# Fitting a nanobody to cytochrome c oxidase assembly factor 6

How can one binder suit both positively charged arginines, which favor water or polar partners, and aromatic rings, which favor burial? This largely helical site on cytochrome c oxidase assembly factor 6 from Sordariomycetes presents both. All structures and binding outcomes here are computed, not measured.

Target: MALLGLFKSEDEKRADELRQGTAVPKRAERQRCWDSRDKYFACLDKAGIIDALKDDKAAAKACKSESNEFEQNCAAQWVTHFKKYRLANYQKEQRLKALEAQGAVKMDSQVNFK

Starting nanobody: AVQLQASGGGFVQPGGSLRLSCAASGFTLSILGMGWFRQAPGKEREFVSYILILVPYTYYEDSVKGRFTISRDNSKNTVYLQMNSLRAEDTATYYCAATRSPNYLFEPDEYDYWGQGTQVTVSS

Structure prediction before any mutation:
């Protein structure tokens, strides 16, 4: 009988530490988090999902694989932070588009996640 | 532009406490993260602590975890570093820094704004 799950590899231990936020991530680990975030957000864009926290069931259905990778590579509170920031940035863009349609302002450069 | 003013440094015996303040002024509404770095003579500037603005999530360098606490006063645009159980190796110039990036950042070259340093000296 195999005693599966009793021993974690060093990679699994590190991944747990990163997800729990108990270790300061190195630059390469942060890059993997950001890459997986961007893939997940691209999937949400295709699915037309704006607020991934409010519409979490729809997001999990439409983007299951991308959501799992994102949550594996980022600390949990950062996952929440990025979803909140994406919504806030969307709302800002909608207000700027409304002003531009009135001829009041030229649209400014957006803040990039990277 | 954003101006950061760090204060609260001083001379303290081992085991003592200090509270650093970093007051932000100017165009502060776009600040998404703030942190503390320190630099001892002959060493590189190193990460100490970080706080997110949108969600009050915090990070600490391992050697200060449990001894230092970063916190924020939303009403004053001020971040604090409460330093307890100070040791000789905590002696350094402490710098506060801020960023407009929504990403989590732990290296000096990743921050947009820097304050002047405040000296912390821990001596027996």
């Amino acid at each position: 009988m195999a005693l599966l799950g009793l021993f974690k590899s060093e990679d699994e231990k590190r991944a747990d530490e990163l997800r729990q936020g108990t270790a300061v991530p190195k630059r390469a680990e942060r890059q993997r988090c950001w890459d997986s975030r961007d893939k997940y957000f691209a999937c949400l864009d295709k699915a037309g999902i704006i607020d991934a926290l409010k519409d979490d069931k729809a997001a999990a259905k439409a983007c299951k694989s991308e959501s799992n990778e994102f949550e594996q590579n980022c600390a949990a509170q950062w996952v929440t932070h990025f979803k909140k920031y994406r919504l806030a940035n969307y709302q800002k863009e909608q207000r700027l588009k409304a002003l531009e349609a009135q001829g009041a302002v030229k649209m400014d450069s957006q803040v990039n996640f990277k | 532009a954003v101006q950061l003013q760090a204060s609260g440094g001083g001379f303290v015996q081992p085991g003592g406490s200090l509270r650093l303040s970093c007051a932000a002024s100017g165009f502060t509404l776009s600040i998404l993260g703030m942190g503390w770095f320190r630099q001892a003579p002959g060493k590189e500037r190193e990460f100490v602590s970080y706080i997110l603005i949108l969600v009050p999530y915090t990070y600490y360098e391992d050697s200060v975890k449990g001894r230092f606490t970063i916190s924020r006063d939303n009403s004053k645009n001020t971040v604090y570093l409460q330093m307890n159980s100070l040791r000789a190796e905590d002696t350094a110039t402490y710098y506060c820094a801020a960023t407009r990036s929504p990403n989590y950042l732990f290296e000096p070259d990743e921050y947009d704004y820097w304050g002047q340093g405040t000296q912390v000296t821990v001596s027996s």

Numbering is sequential along each chain, not by an antibody scheme. Initially, the binder's CDR2 loop lies against target W78, H81 and Y85, while its CDR3 loop pairs E107, D109 and E110 with target R27 and R30. Each mutant is made from, and compared with, the best binder so far, called the baseline.

## L54N and E110D

Does the mutant with L54N and E110D gain or lose affinity?

Prediction: It loses affinity. Binder L54 normally rests on target Y85, and binder E110 forms a salt bridge with target R30. The mutant cannot be placed reliably. A more polar side chain or a shorter acid could be responsible, and neither is kept.

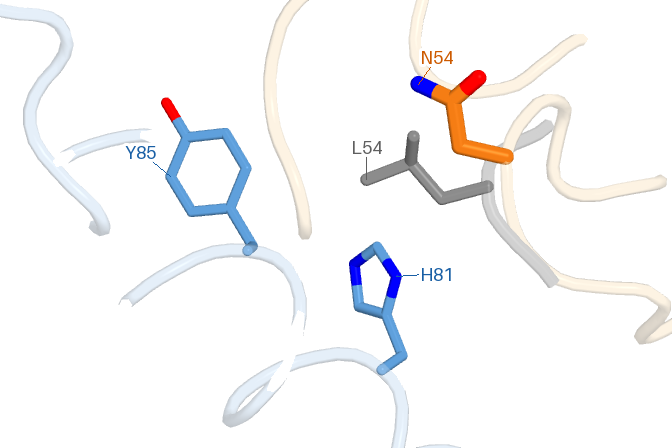
L54N overlaid on the baseline pose, with the old side chain gray, the new one orange, and target H81 and Y85 blue. These views use one predicted model apiece and draw its polar contacts as dashes; a bond that most other predictions lack is treated as absent in the text.

## Y57F

If we make Y57F, do we lose affinity?

Prediction: No, we gain it. In CDR2, Y57 touches target Q77 and W78 and hydrogen-bonds to the backbone of target G21. Phenylalanine gives up that bond and rests against G21 and Q77. Perhaps the hydroxyl's bond does not repay the cost of shedding water. Y57F joins the baseline.

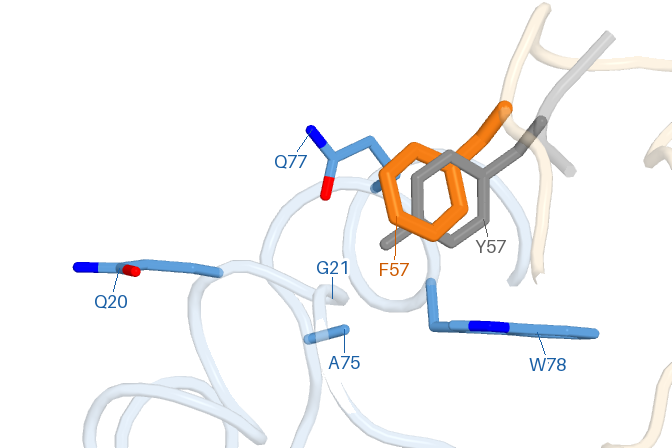
Y57F beside target G21, Q77 and W78.

## L29F

Good or bad for binding: L29F?

Prediction: Neither. This CDR1 position makes no lasting target contact with either side chain, so the ring seems to have nothing to engage. The baseline stands.

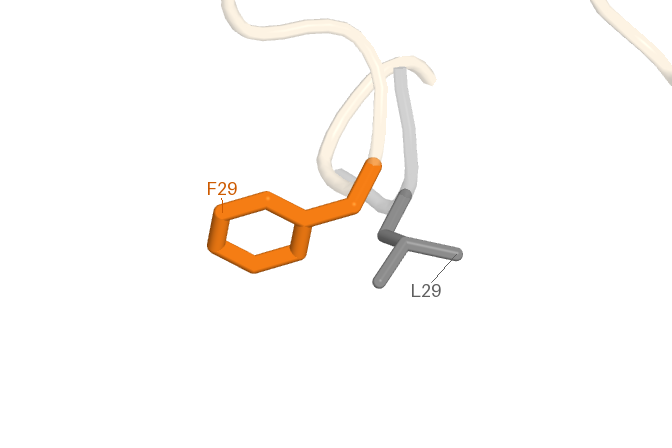
L29F, with no target residue close enough to draw.

## E110I

Were the binder to carry E110I, how would it fare?

Prediction: Likely far worse than the baseline. Isoleucine cannot replace the salt bridge to target R30, and no dependable pose emerges. Since this mutation comes alone, it suggests that the charge pairing matters. Binder E110 stays.

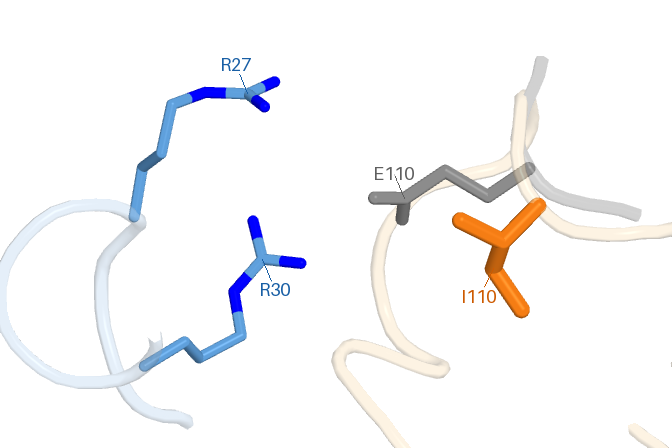
E110I overlaid on the baseline pose near target R27 and R30.

## L54H and F106Y

What would you expect L54H and F106Y to do to binding?

Prediction: Probably weaken it greatly. In the baseline, L54 contacts target K84 and Y85, and F106 in CDR3 covers target V24, P25 and R30. Both mutations add polarity to these packing contacts, a plausible cost, but the mutant's placement is uncertain. Both are dropped.

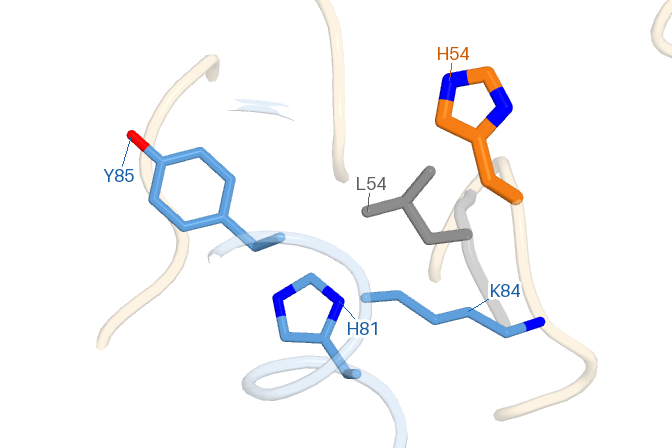
L54H overlaid on the baseline pose near target H81, K84 and Y85.

## Y59K and F106S

Does the mutant with Y59K and F106S gain or lose affinity?

Prediction: It loses a great deal. Y59 in CDR2 lies along the target loop around V24 and hydrogen-bonds to target W78, while binder F106 covers part of the same loop. Swapping both rings for a charged chain and a small alcohol probably removes much of that packing. No reliable pose results, and the baseline stands.

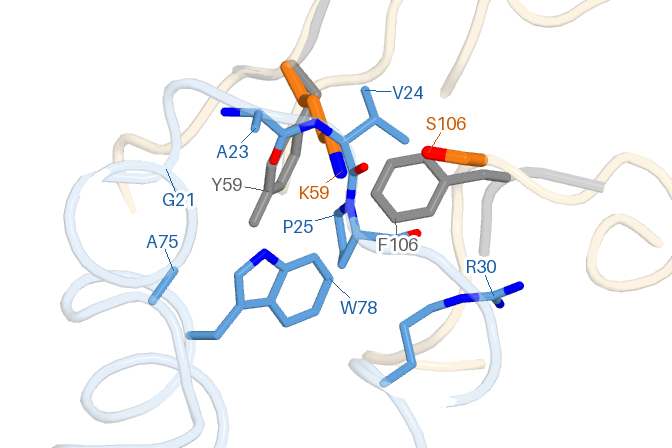
Y59K and F106S overlaid on the baseline pose near target V24, P25, R30 and W78.

## Y104P and F106L

If we make Y104P and F106L, do we lose affinity?

Prediction: No, we gain it. Proline touches less of the target than tyrosine, but keeps the backbone hydrogen bond to target R30 and the packing against R30, W34 and W78. Leucine retains target P25 and R30, and binder E107 gains a salt bridge to target R27. Proline may stiffen CDR3 in a useful shape, though neither mutation can be credited alone. Both join the baseline.

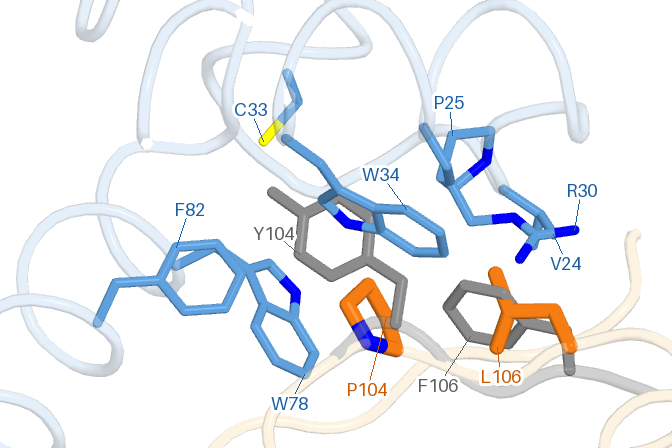
Y104P and F106L among target P25, R30, W34 and W78.

## N103I and P104Y

Good or bad for binding: N103I with P104Y?

Prediction: Very bad. N103 in CDR3 leans on target W34 and hydrogen-bonds to target R37. Isoleucine cannot make that side-chain bond, and restoring tyrosine removes proline's constraint. Either could hurt, and there is no trustworthy pose to consult. Neither is kept.

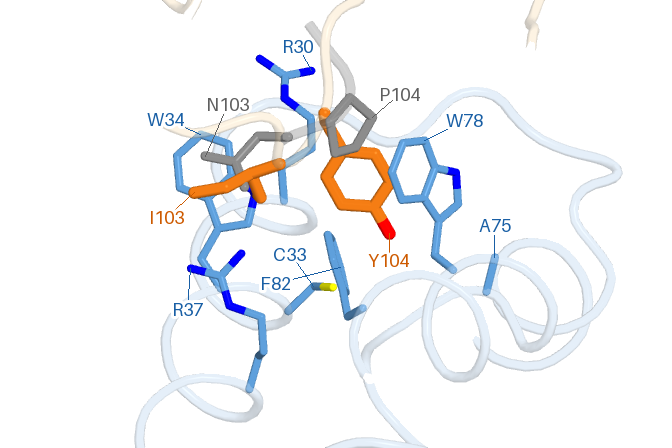
N103I and P104Y near target R30, W34, R37 and W78.

## E107Y

Were the binder to carry E107Y, how would it fare?

Prediction: Likely on par with the baseline. Salt bridges to target R27 and R30 give way to packing against both arginines and a hydrogen bond to the R27 backbone. The exchange appears even, and binder E107 stays.

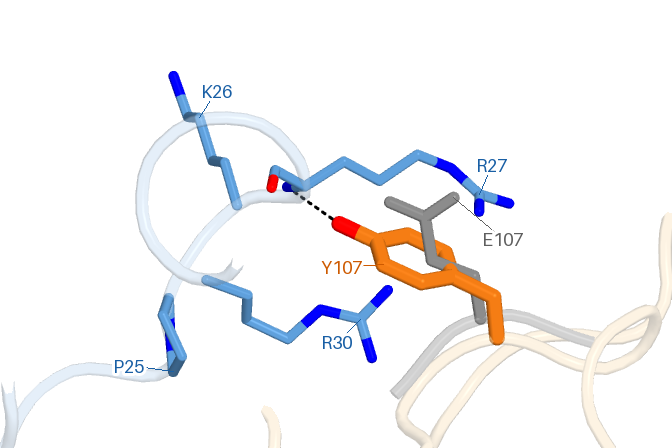
E107Y beside target R27 and R30.

## T28I

What would you expect T28I to do to binding?

Prediction: Probably nothing. T28 in CDR1 has no stable partner, whereas isoleucine reaches V111, N112 and F113 in the target's tail. The binder shifts, however, and gives up contacts with target V24, W78 and Y85. Gains and losses may cancel, and the baseline stands.

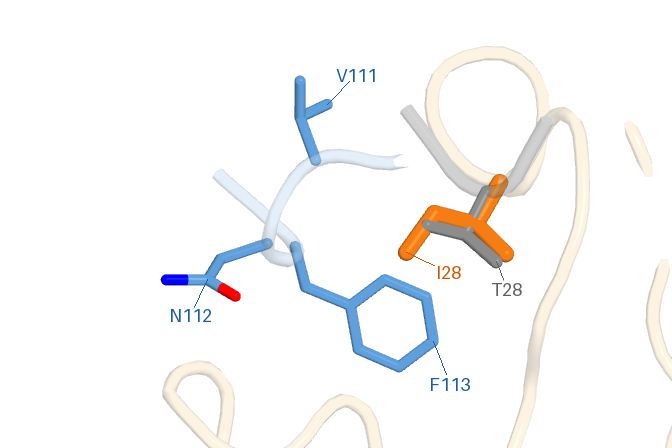
T28I near target V111, N112 and F113, with the old binder overlaid on the new pose.

## L29F on the current baseline

Does L29F gain or lose affinity in this background?

Prediction: It loses affinity. Again neither side chain holds a target contact, so the contacts do not explain the result. Binder L29 stays.

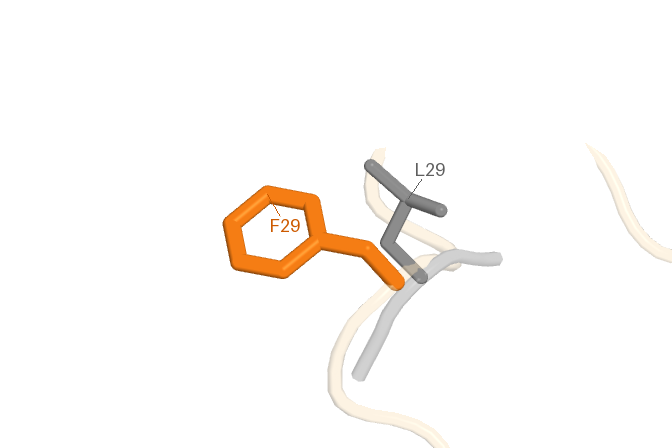
L29F, with no target residue in drawing range.

## N103V

If we make N103V, do we lose affinity?

Prediction: Yes, affinity falls sharply. Valine is close to asparagine in size, but branches nearer the backbone and has no amide to bond with target R37. The mutant finds no reliable pose. Isoleucine shares both features, so the same explanation could cover N103I. Binder N103 stays.

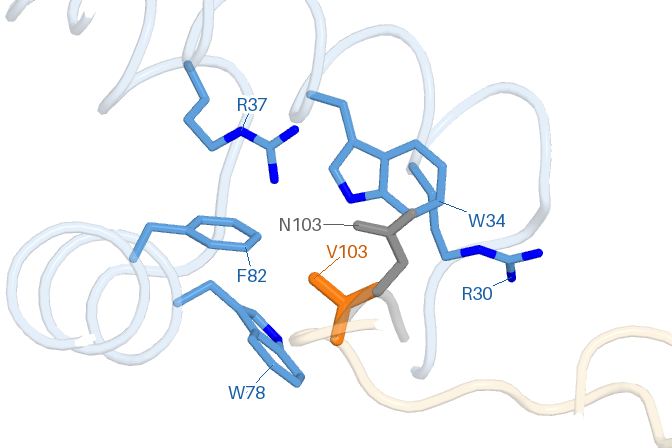
N103V near target W34 and R37.

## L54Q and P104D

Good or bad for binding: L54Q with P104D?

Prediction: Bad. Binder L54 rests on target H81, whereas glutamine only grazes target Y85, A88, N89 and K92. Aspartate gains a salt bridge to target R30 and a hydrogen bond to target W34, but loses proline's backbone bond to R30. In the shifted pose, binder positions 50, 52 and 104 stop packing against target W78. The new polar bonds seem not to compensate, and both mutations are dropped.

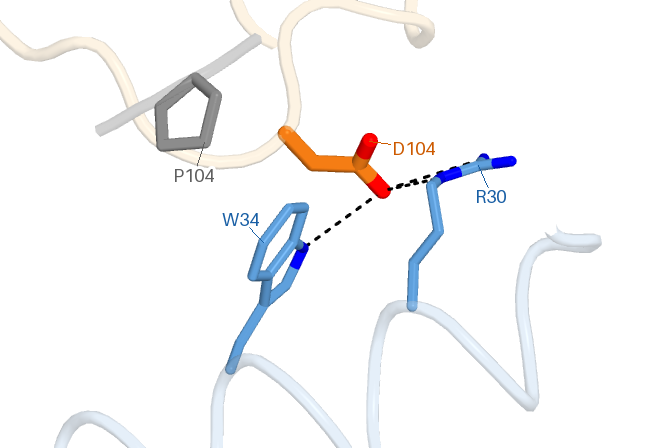
P104D near target R30 and W34, with the old binder overlaid on the new pose.

## T28I and L52N

Were the binder to carry T28I and L52N, how would it fare?

Prediction: Likely better than the baseline. In CDR2, L52 touches target W78 and H81, while asparagine sits against H81 and Y85. The binder shifts, losing some earlier packing, and I28 again meets the target's tail. Binder A24 and I31 now also reach target F113, and binder F27 reaches target D108.

Since T28I alone is neutral, L52N makes the difference in this pair, perhaps by letting the binder settle against the tail. Whether it would help alone is unknown. Both join the baseline.

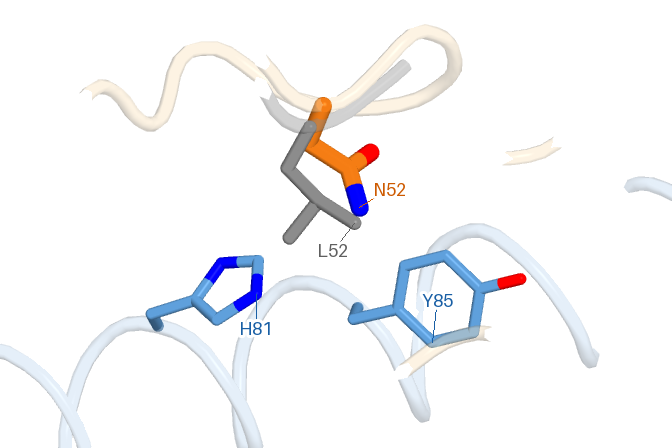
L52N near target H81 and Y85, with the old binder overlaid on the new pose.

## F57Y and E107S

What would you expect F57Y and E107S to do to binding?

Prediction: Probably weaken it greatly. A hydroxyl returns to the ring lying against target W78 and H81. Serine forfeits the salt bridge to target R27 without tyrosine's bulk to make up for it. Both may contribute, but the pose is uncertain. Neither is kept.

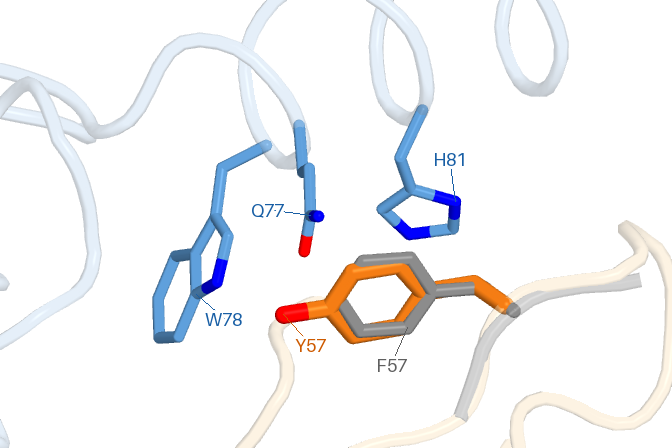
F57Y overlaid on the baseline pose near target Q77, W78 and H81.

## N52L and L106F

Does the mutant with N52L and L106F gain or lose affinity?

Prediction: It loses affinity. Leucine regains target W78 and phenylalanine regains target V24, but binder A24, I28 and I31 lose contacts with the target's tail. This fits a link between binder N52 and tail packing, although the two mutations are not separated. The baseline stands.

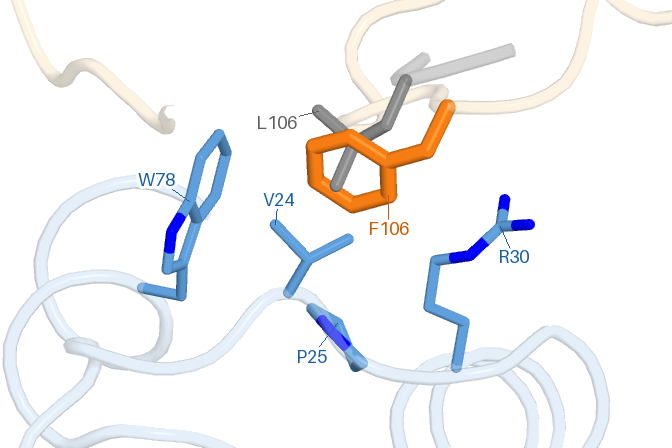
L106F beside target V24, P25, R30 and W78.

## The design with T28I, L52N, Y57F, Y104P and F106L

The best design carries these five mutations. It has a confidently modelled interface and is predicted to bind far better than the starting nanobody.

Final nanobody: AVQLQASGGGFVQPGGSLRLSCAASGFILSILGMGWFRQAPGKEREFVSYINILVPFTYYEDSVKGRFTISRDNSKNTVYLQMNSLRAEDTATYYCAATRSPNPLLEPDEYDYWGQGTQVTVSS

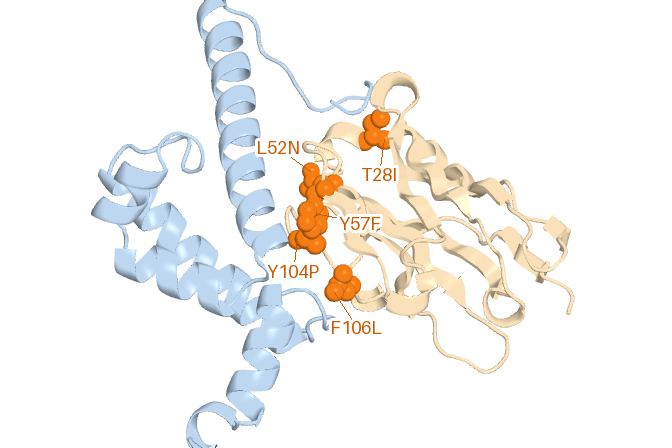
The final complex, with the target pale blue, the binder pale orange and the mutated side chains as orange spheres.

## What this target wants

The predictions most clearly favor two polar side chains in the binder's CDR3: asparagine at 103 for target R37, and glutamate at 110 for target R30. Facing target R27, binder D109 supplies another acid, and position 107 accepts glutamate or tyrosine. Proline at 104 and leucine at 106 are favored as a pair.

Against the target's aromatic helix, the favored binder has phenylalanine at 57 and retains L54 and Y59, although those two are changed only in double mutants. Isoleucine at 28 with asparagine at 52 extends the modelled interface around target F113.

The predictions argue against branched hydrophobic residues at binder positions 103 and 110 and, less directly, against added polarity at 54 and 106. New contacts alone do not ensure a predicted gain, so weigh each against the packing it displaces.